# Designing a minibinder against a DUF3168 protein

A phenylalanine projected from a helix at the center of the binding site on the target, a DUF3168 domain-containing protein from Rothia terrae. Beside it lay small alanines, with polar and charged residues around them. The binder was a helical protein of 64 residues.

Target sequence: MNPTEFVQTVLSQAIDVPVHSQVPLQVPDTFLLHTMTANRPVANGPVTASMDTSFAISVISPSNAKAFAIAQKVTEIFEDIYEQGKEVGSSGLAYFSAEMLPLKQPNVSAVTEKLSHQYNAQYRLIIT

Starting binder: PTMEERIDRVLDLYNPGQLQEMIPSAKEELRELIETGEINTPAGRADFNLFSVLLAKAQAKAAQ

All structures and binding outcomes here were computed, and none was tested by experiment. Each step edited the parent sequence, meaning the best binder so far.

## Step 1: P1M + E21S + A26S

Binder residues P1, E21 and A26 only grazed the target's E79, H117 and A65, respectively. Predicted affinity was severely compromised. No reliable binding pose emerged, so no individual edit could be blamed.

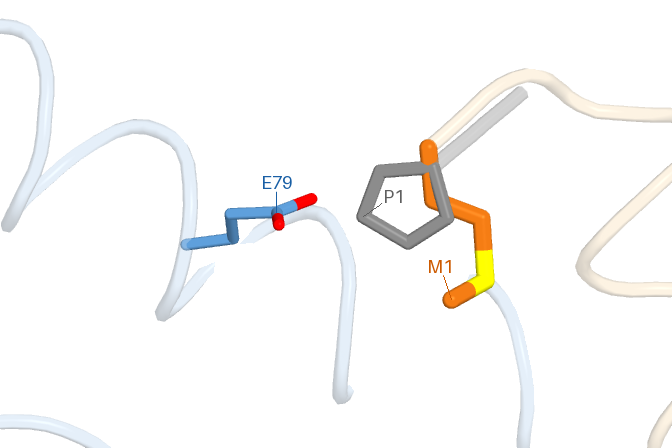
P1M overlaid on the parent's pose near target E79, with the old side chain gray, the new one orange and target residues blue. Throughout, dashed lines are the polar contacts of just the one model drawn; only those that persist from model to model count as bonds in the text.

## Step 2: R6K + F51L + L54E

R6 formed a salt bridge with target E79, F51 lay against target A65, K66 and A69, and L54 against A65 and F68. These edits seemed highly unfavorable to predicted binding, leaving no credible pose. Placing a charged glutamate on a nonpolar patch was one plausible cause.

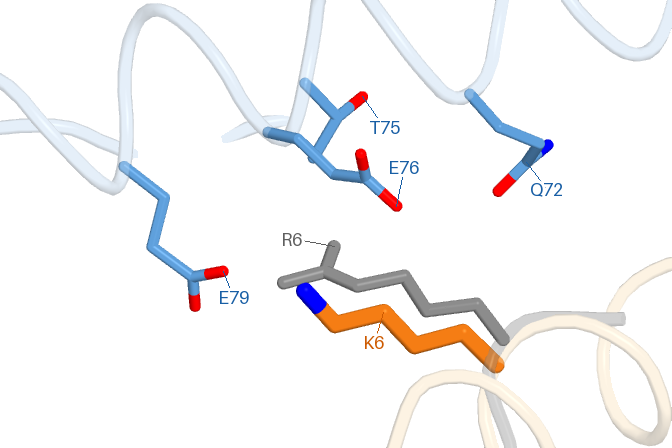
R6K overlaid on the parent's pose, with target Q72, T75, E76 and E79.

## Step 3: A26S

A26, in the binder's second helix, lightly touched target A65. The variant's predicted affinity decreased sharply, and its placement was uncertain. So slight a contact did not explain this, though a hydroxyl may have fitted poorly there or weakened the helix. This edit could also have accounted for step 1.

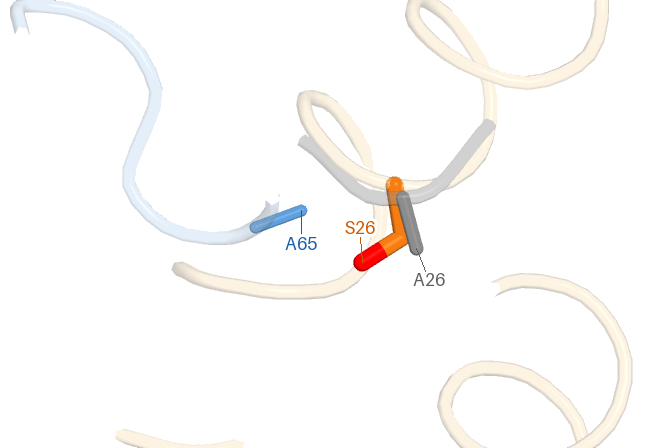
A26S overlaid on the parent's pose beside target A65.

## Step 4: P1N + E21L + M22Y

P1 and E21 were marginal contacts, whereas M22 rested on target N64, A65 and F68. The variant was predicted to perform far worse than the parent sequence and found no dependable pose. A rigid tyrosine may not have fitted where flexible methionine had.

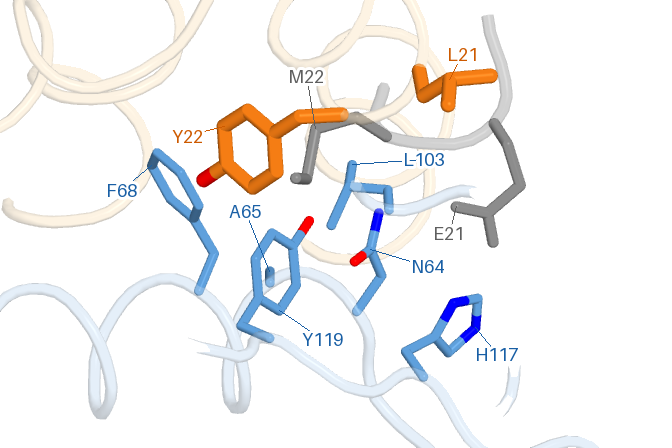
M22Y and E21L with target N64, A65, F68, L103, H117 and Y119.

## Step 5: V10M + E21K + L54H

V10 and L54 both pressed on target F68, while E21 brushed target H117. Predicted affinity was badly compromised, with no trustworthy pose. Extra length at 10 or polarity at 54 might have disturbed the packing around F68.

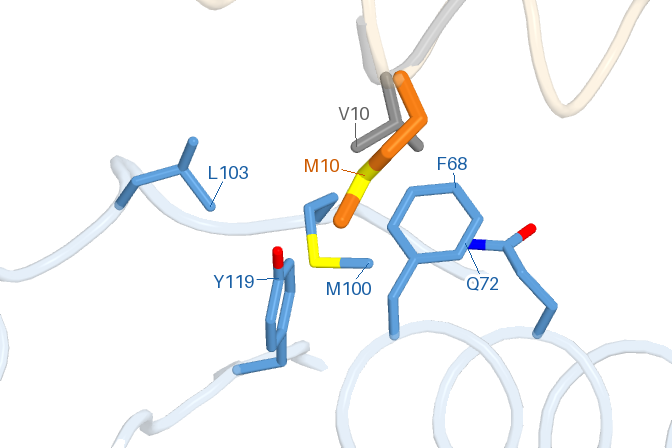
V10M overlaid on the parent's pose, with target F68, Q72, M100, L103 and Y119.

## Step 6: P1M + Y14Q + E29D

The binder's loop residue Y14 packed against target L103 and Y119 and hydrogen-bonded to the latter. E29 hydrogen-bonded to target S63, and P1 was peripheral. The combination appeared very unfavorable to modelled binding, and no convincing complex formed. Glutamine may have been too polar for L103, or aspartate too short to reach S63.

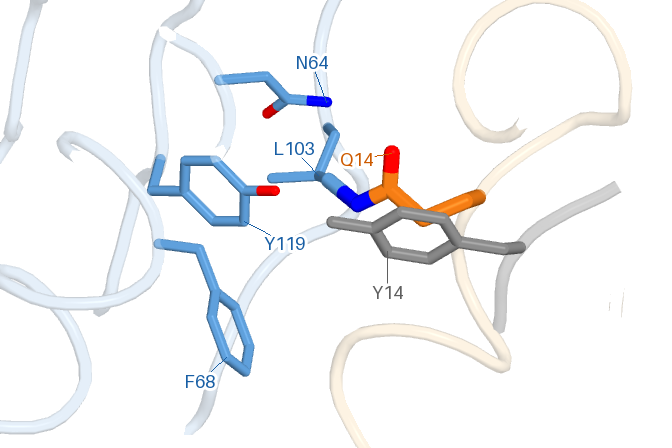
Y14Q with target N64, F68, L103 and Y119.

## Step 7: R6E + A26V + E29K

R6 paired with target E79, A26 skimmed target A65, and E29 bonded to target S63. Predicted affinity fell steeply, and the pose was unresolved. The charge reversals could have brought repulsion from the target's E79 and K66. Valine, like serine, might also have crowded position 26.

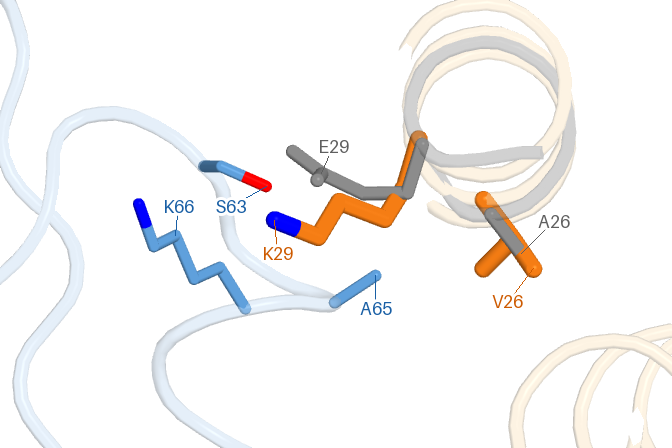
E29K and A26V overlaid on the parent's pose, with target S63, A65 and K66.

## Step 8: R6T + E21M + L50Y

Alongside the R6 salt bridge and the faint E21 contact, these edits replaced L50, which covered target A69. The variant performed far worse than the parent sequence in the prediction, without a reliable pose. The lost charge pair and the bulky tyrosine were both possible causes.

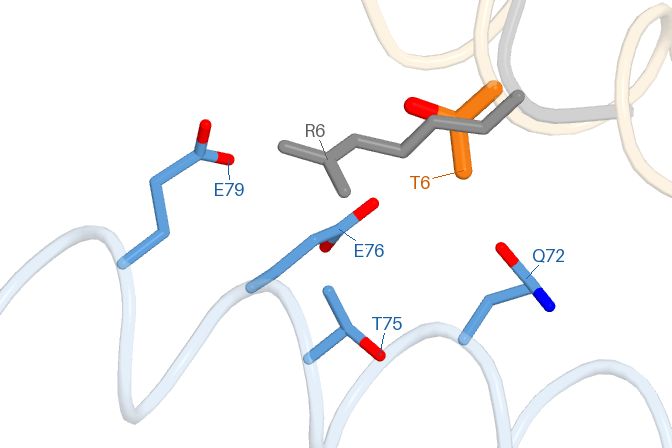
R6T with target Q72, T75, E76 and E79.

## Step 9: Y14M

Y14 lay against target L103 and Y119, with a hydrogen bond to Y119. Predicted affinity improved greatly. M14 kept both packing contacts without that bond, and the binder's L13 now also reached L103. A flexible, nonpolar side chain probably settled onto this patch better than the ring had. Y14M was carried forward.

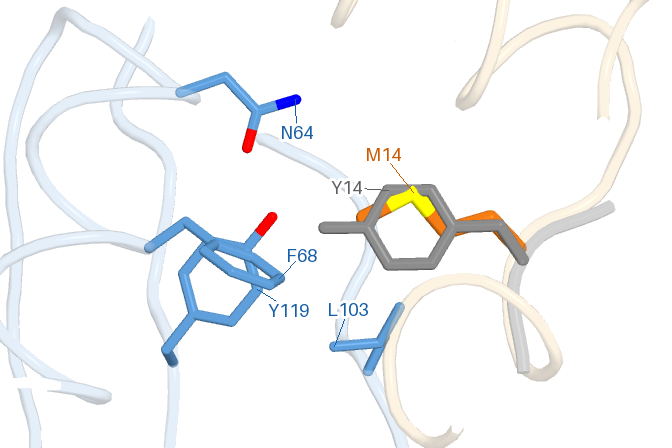
Y14M with target N64, F68, L103 and Y119.

## Step 10: L13S + E21S + P24D

In the new parent sequence, L13 leaned on target L103 and E21 on target H117, while P24 had no steady contact. Together the edits seemed favorable to predicted binding.

S13 hardly reached L103, and D24 made no lasting contact. New hydrogen bonds joined binder S21 and the Q18 backbone to target N64, and binder N15 to target Q105, while binder S25 settled against target S63. The binder lost its R6 salt bridge, the M14 contact with Y119 and the M22 contact with F68.

The new polar contacts may have outweighed these losses, and removing proline may have steadied the second helix. No edit could be credited alone, and all three were kept.

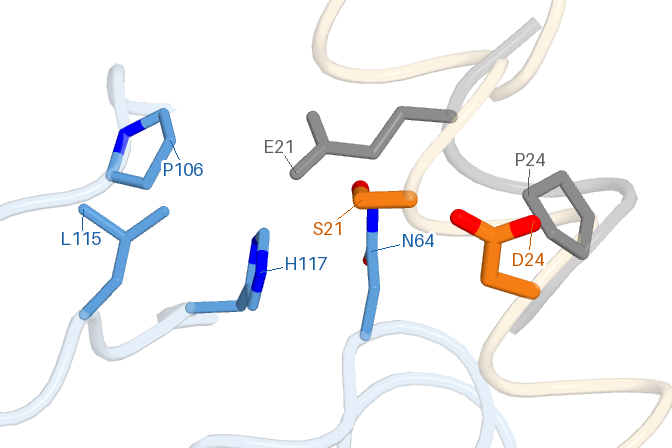
E21S and P24D with target N64, P106, L115 and H117.

## Step 11: I7Y

I7, in the binder's first helix, packed against target F68. The variant's predicted affinity decreased. Y7 touched both F68 and Q72, and binder M22 regained F68. However, binder V10 lost target Y119, and S21 switched its hydrogen bond from target N64 to H117. The larger ring probably shifted the binder's seating.

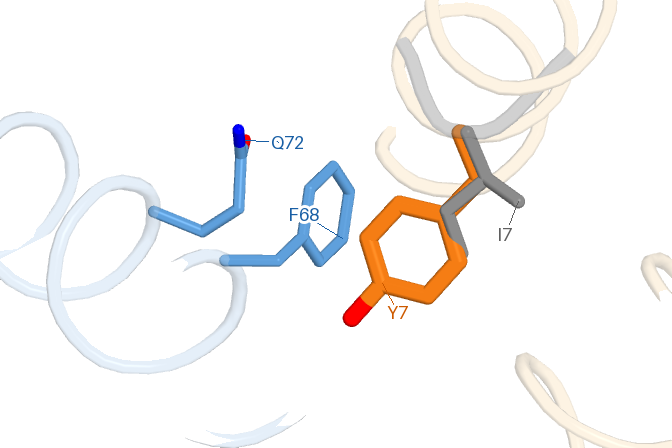
I7Y with target F68 and Q72.

## Step 12: M14L + M22Q + S25A

M14 contacted target L103, and M22 target N64 and A65. S25 lay against target S63 and hydrogen-bonded to the A65 backbone. The variant was expected to perform far worse than the parent sequence, and no credible pose remained. Alanine could not make that bond and glutamine added polarity, either of which might have mattered.

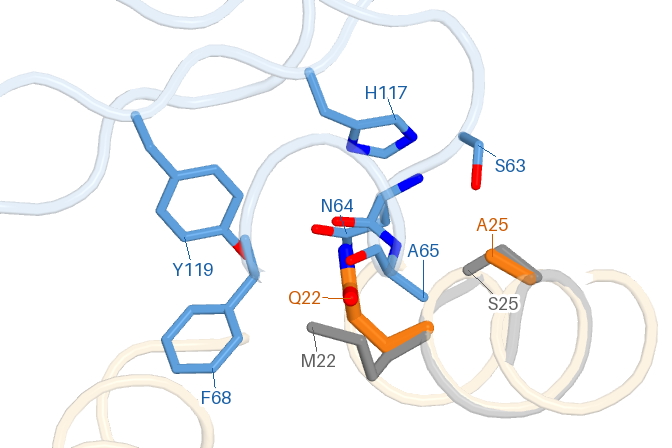
M22Q and S25A overlaid on the parent's pose, with target S63, N64, A65, F68, H117 and Y119.

## Step 13: L50M

L50, in the binder's third helix, sat on target A69. Predicted affinity was essentially unaltered. M50 covered the same alanine, while binder R6 and M22 picked up target Q72 and F68, respectively. A similarly sized nonpolar side chain apparently served as well, and the parent sequence stayed.

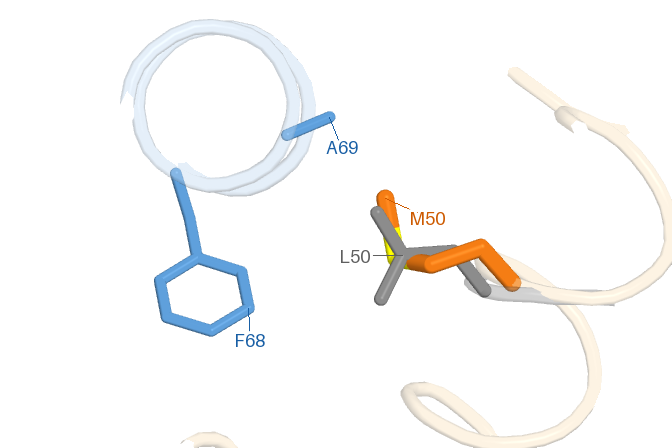
L50M with target F68 and A69.

## Step 14: S21H

S21 hydrogen-bonded to target N64. The edit seemed inconsequential for predicted binding. H21 lay against target L115 and H117, and binder R6 bonded to target Q72, but S21's bond to N64 and that of the Q18 backbone were gone. Gains and losses probably balanced, and S21 was retained.

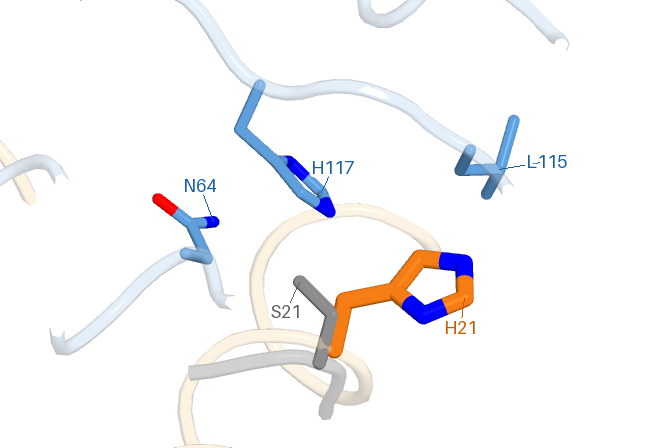
S21H with target N64, L115 and H117.

## Step 15: S21E + L50K + F51H

S21 bonded to target N64, L50 covered target A69, and F51 spanned A65 and A69. Predicted affinity dropped markedly. E21 rested on target H117, and binder Q18 lost its bond to N64. K50 formed a salt bridge with target E76, and H51 touched only A65. The new charge pair probably could not make up for uncovering A69.

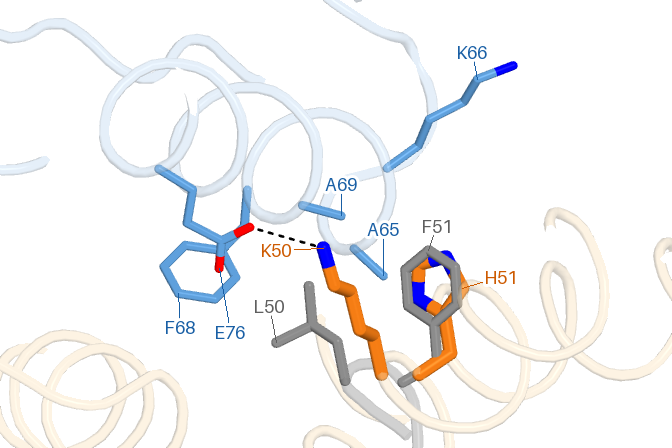
F51H and L50K with target A65, K66, F68, A69 and E76.

## Step 16: R6T + S21Q + D47W

R6 now only brushed target Q72 and T75, S21 bonded to target N64, and D47 formed a salt bridge with target K73. The variant was predicted to perform worse than the parent sequence. T6 met target F68, Q21 met H117, and W47 spread over A69, I70 and K73. Losing the salt bridge may have cost more than the added packing returned, although the edits were not separated.

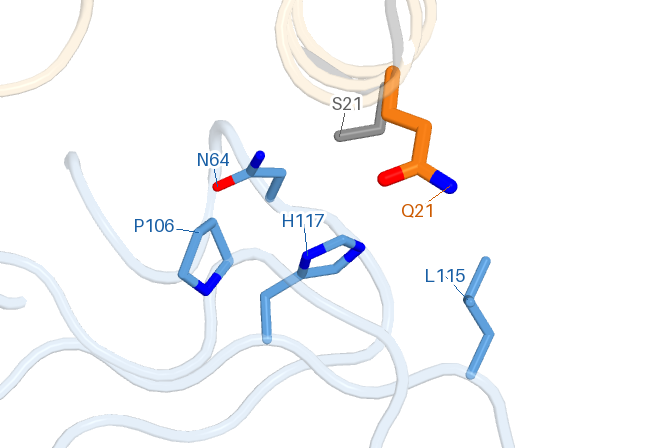
S21Q with target N64, P106, L115 and H117.

## What the target wanted from a binder

The best design came from step 10 and carried L13S + Y14M + E21S + P24D. Its interface was modelled with confidence, and its predicted binding was far better than the starting binder's.

Final binder: PTMEERIDRVLDSMNPGQLQSMIDSAKEELRELIETGEINTPAGRADFNLFSVLLAKAQAKAAQ

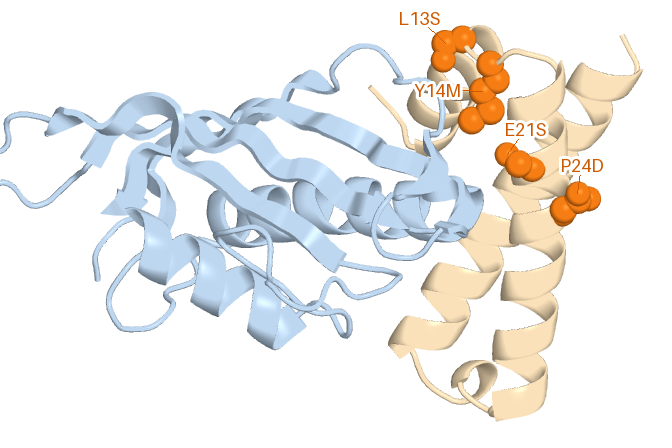
The final complex, with the target pale blue, the binder pale orange and side chains that differ from the start as orange spheres.

The predictions favored a nonpolar center. Binder I7, V10 and L54 gathered around target F68, while M22, L50, F51 and L54 covered the target's A65 and A69 patch. Leucine and methionine served equally at position 50. At position 14, facing target L103, methionine was strongly preferred to tyrosine.

Around that center, the favored design used polar side chains. Binder N15 bonded to target Q105, Q18 to N64 and the K104 backbone, S25 to the A65 backbone, and E29 to S63, while D47 paired with K73. Position 21 accepted serine bonding to N64 or histidine packing near H117, and the R6 salt bridge to E79 was absent from the best design.

The clearest things to avoid were tyrosine at binder position 7 and serine in place of A26. With less certainty, since they came in combinations, the predictions also argued against polar or charged replacements at 22, 50, 51 and 54, and against giving up the polar contacts at 25, 29 and 47.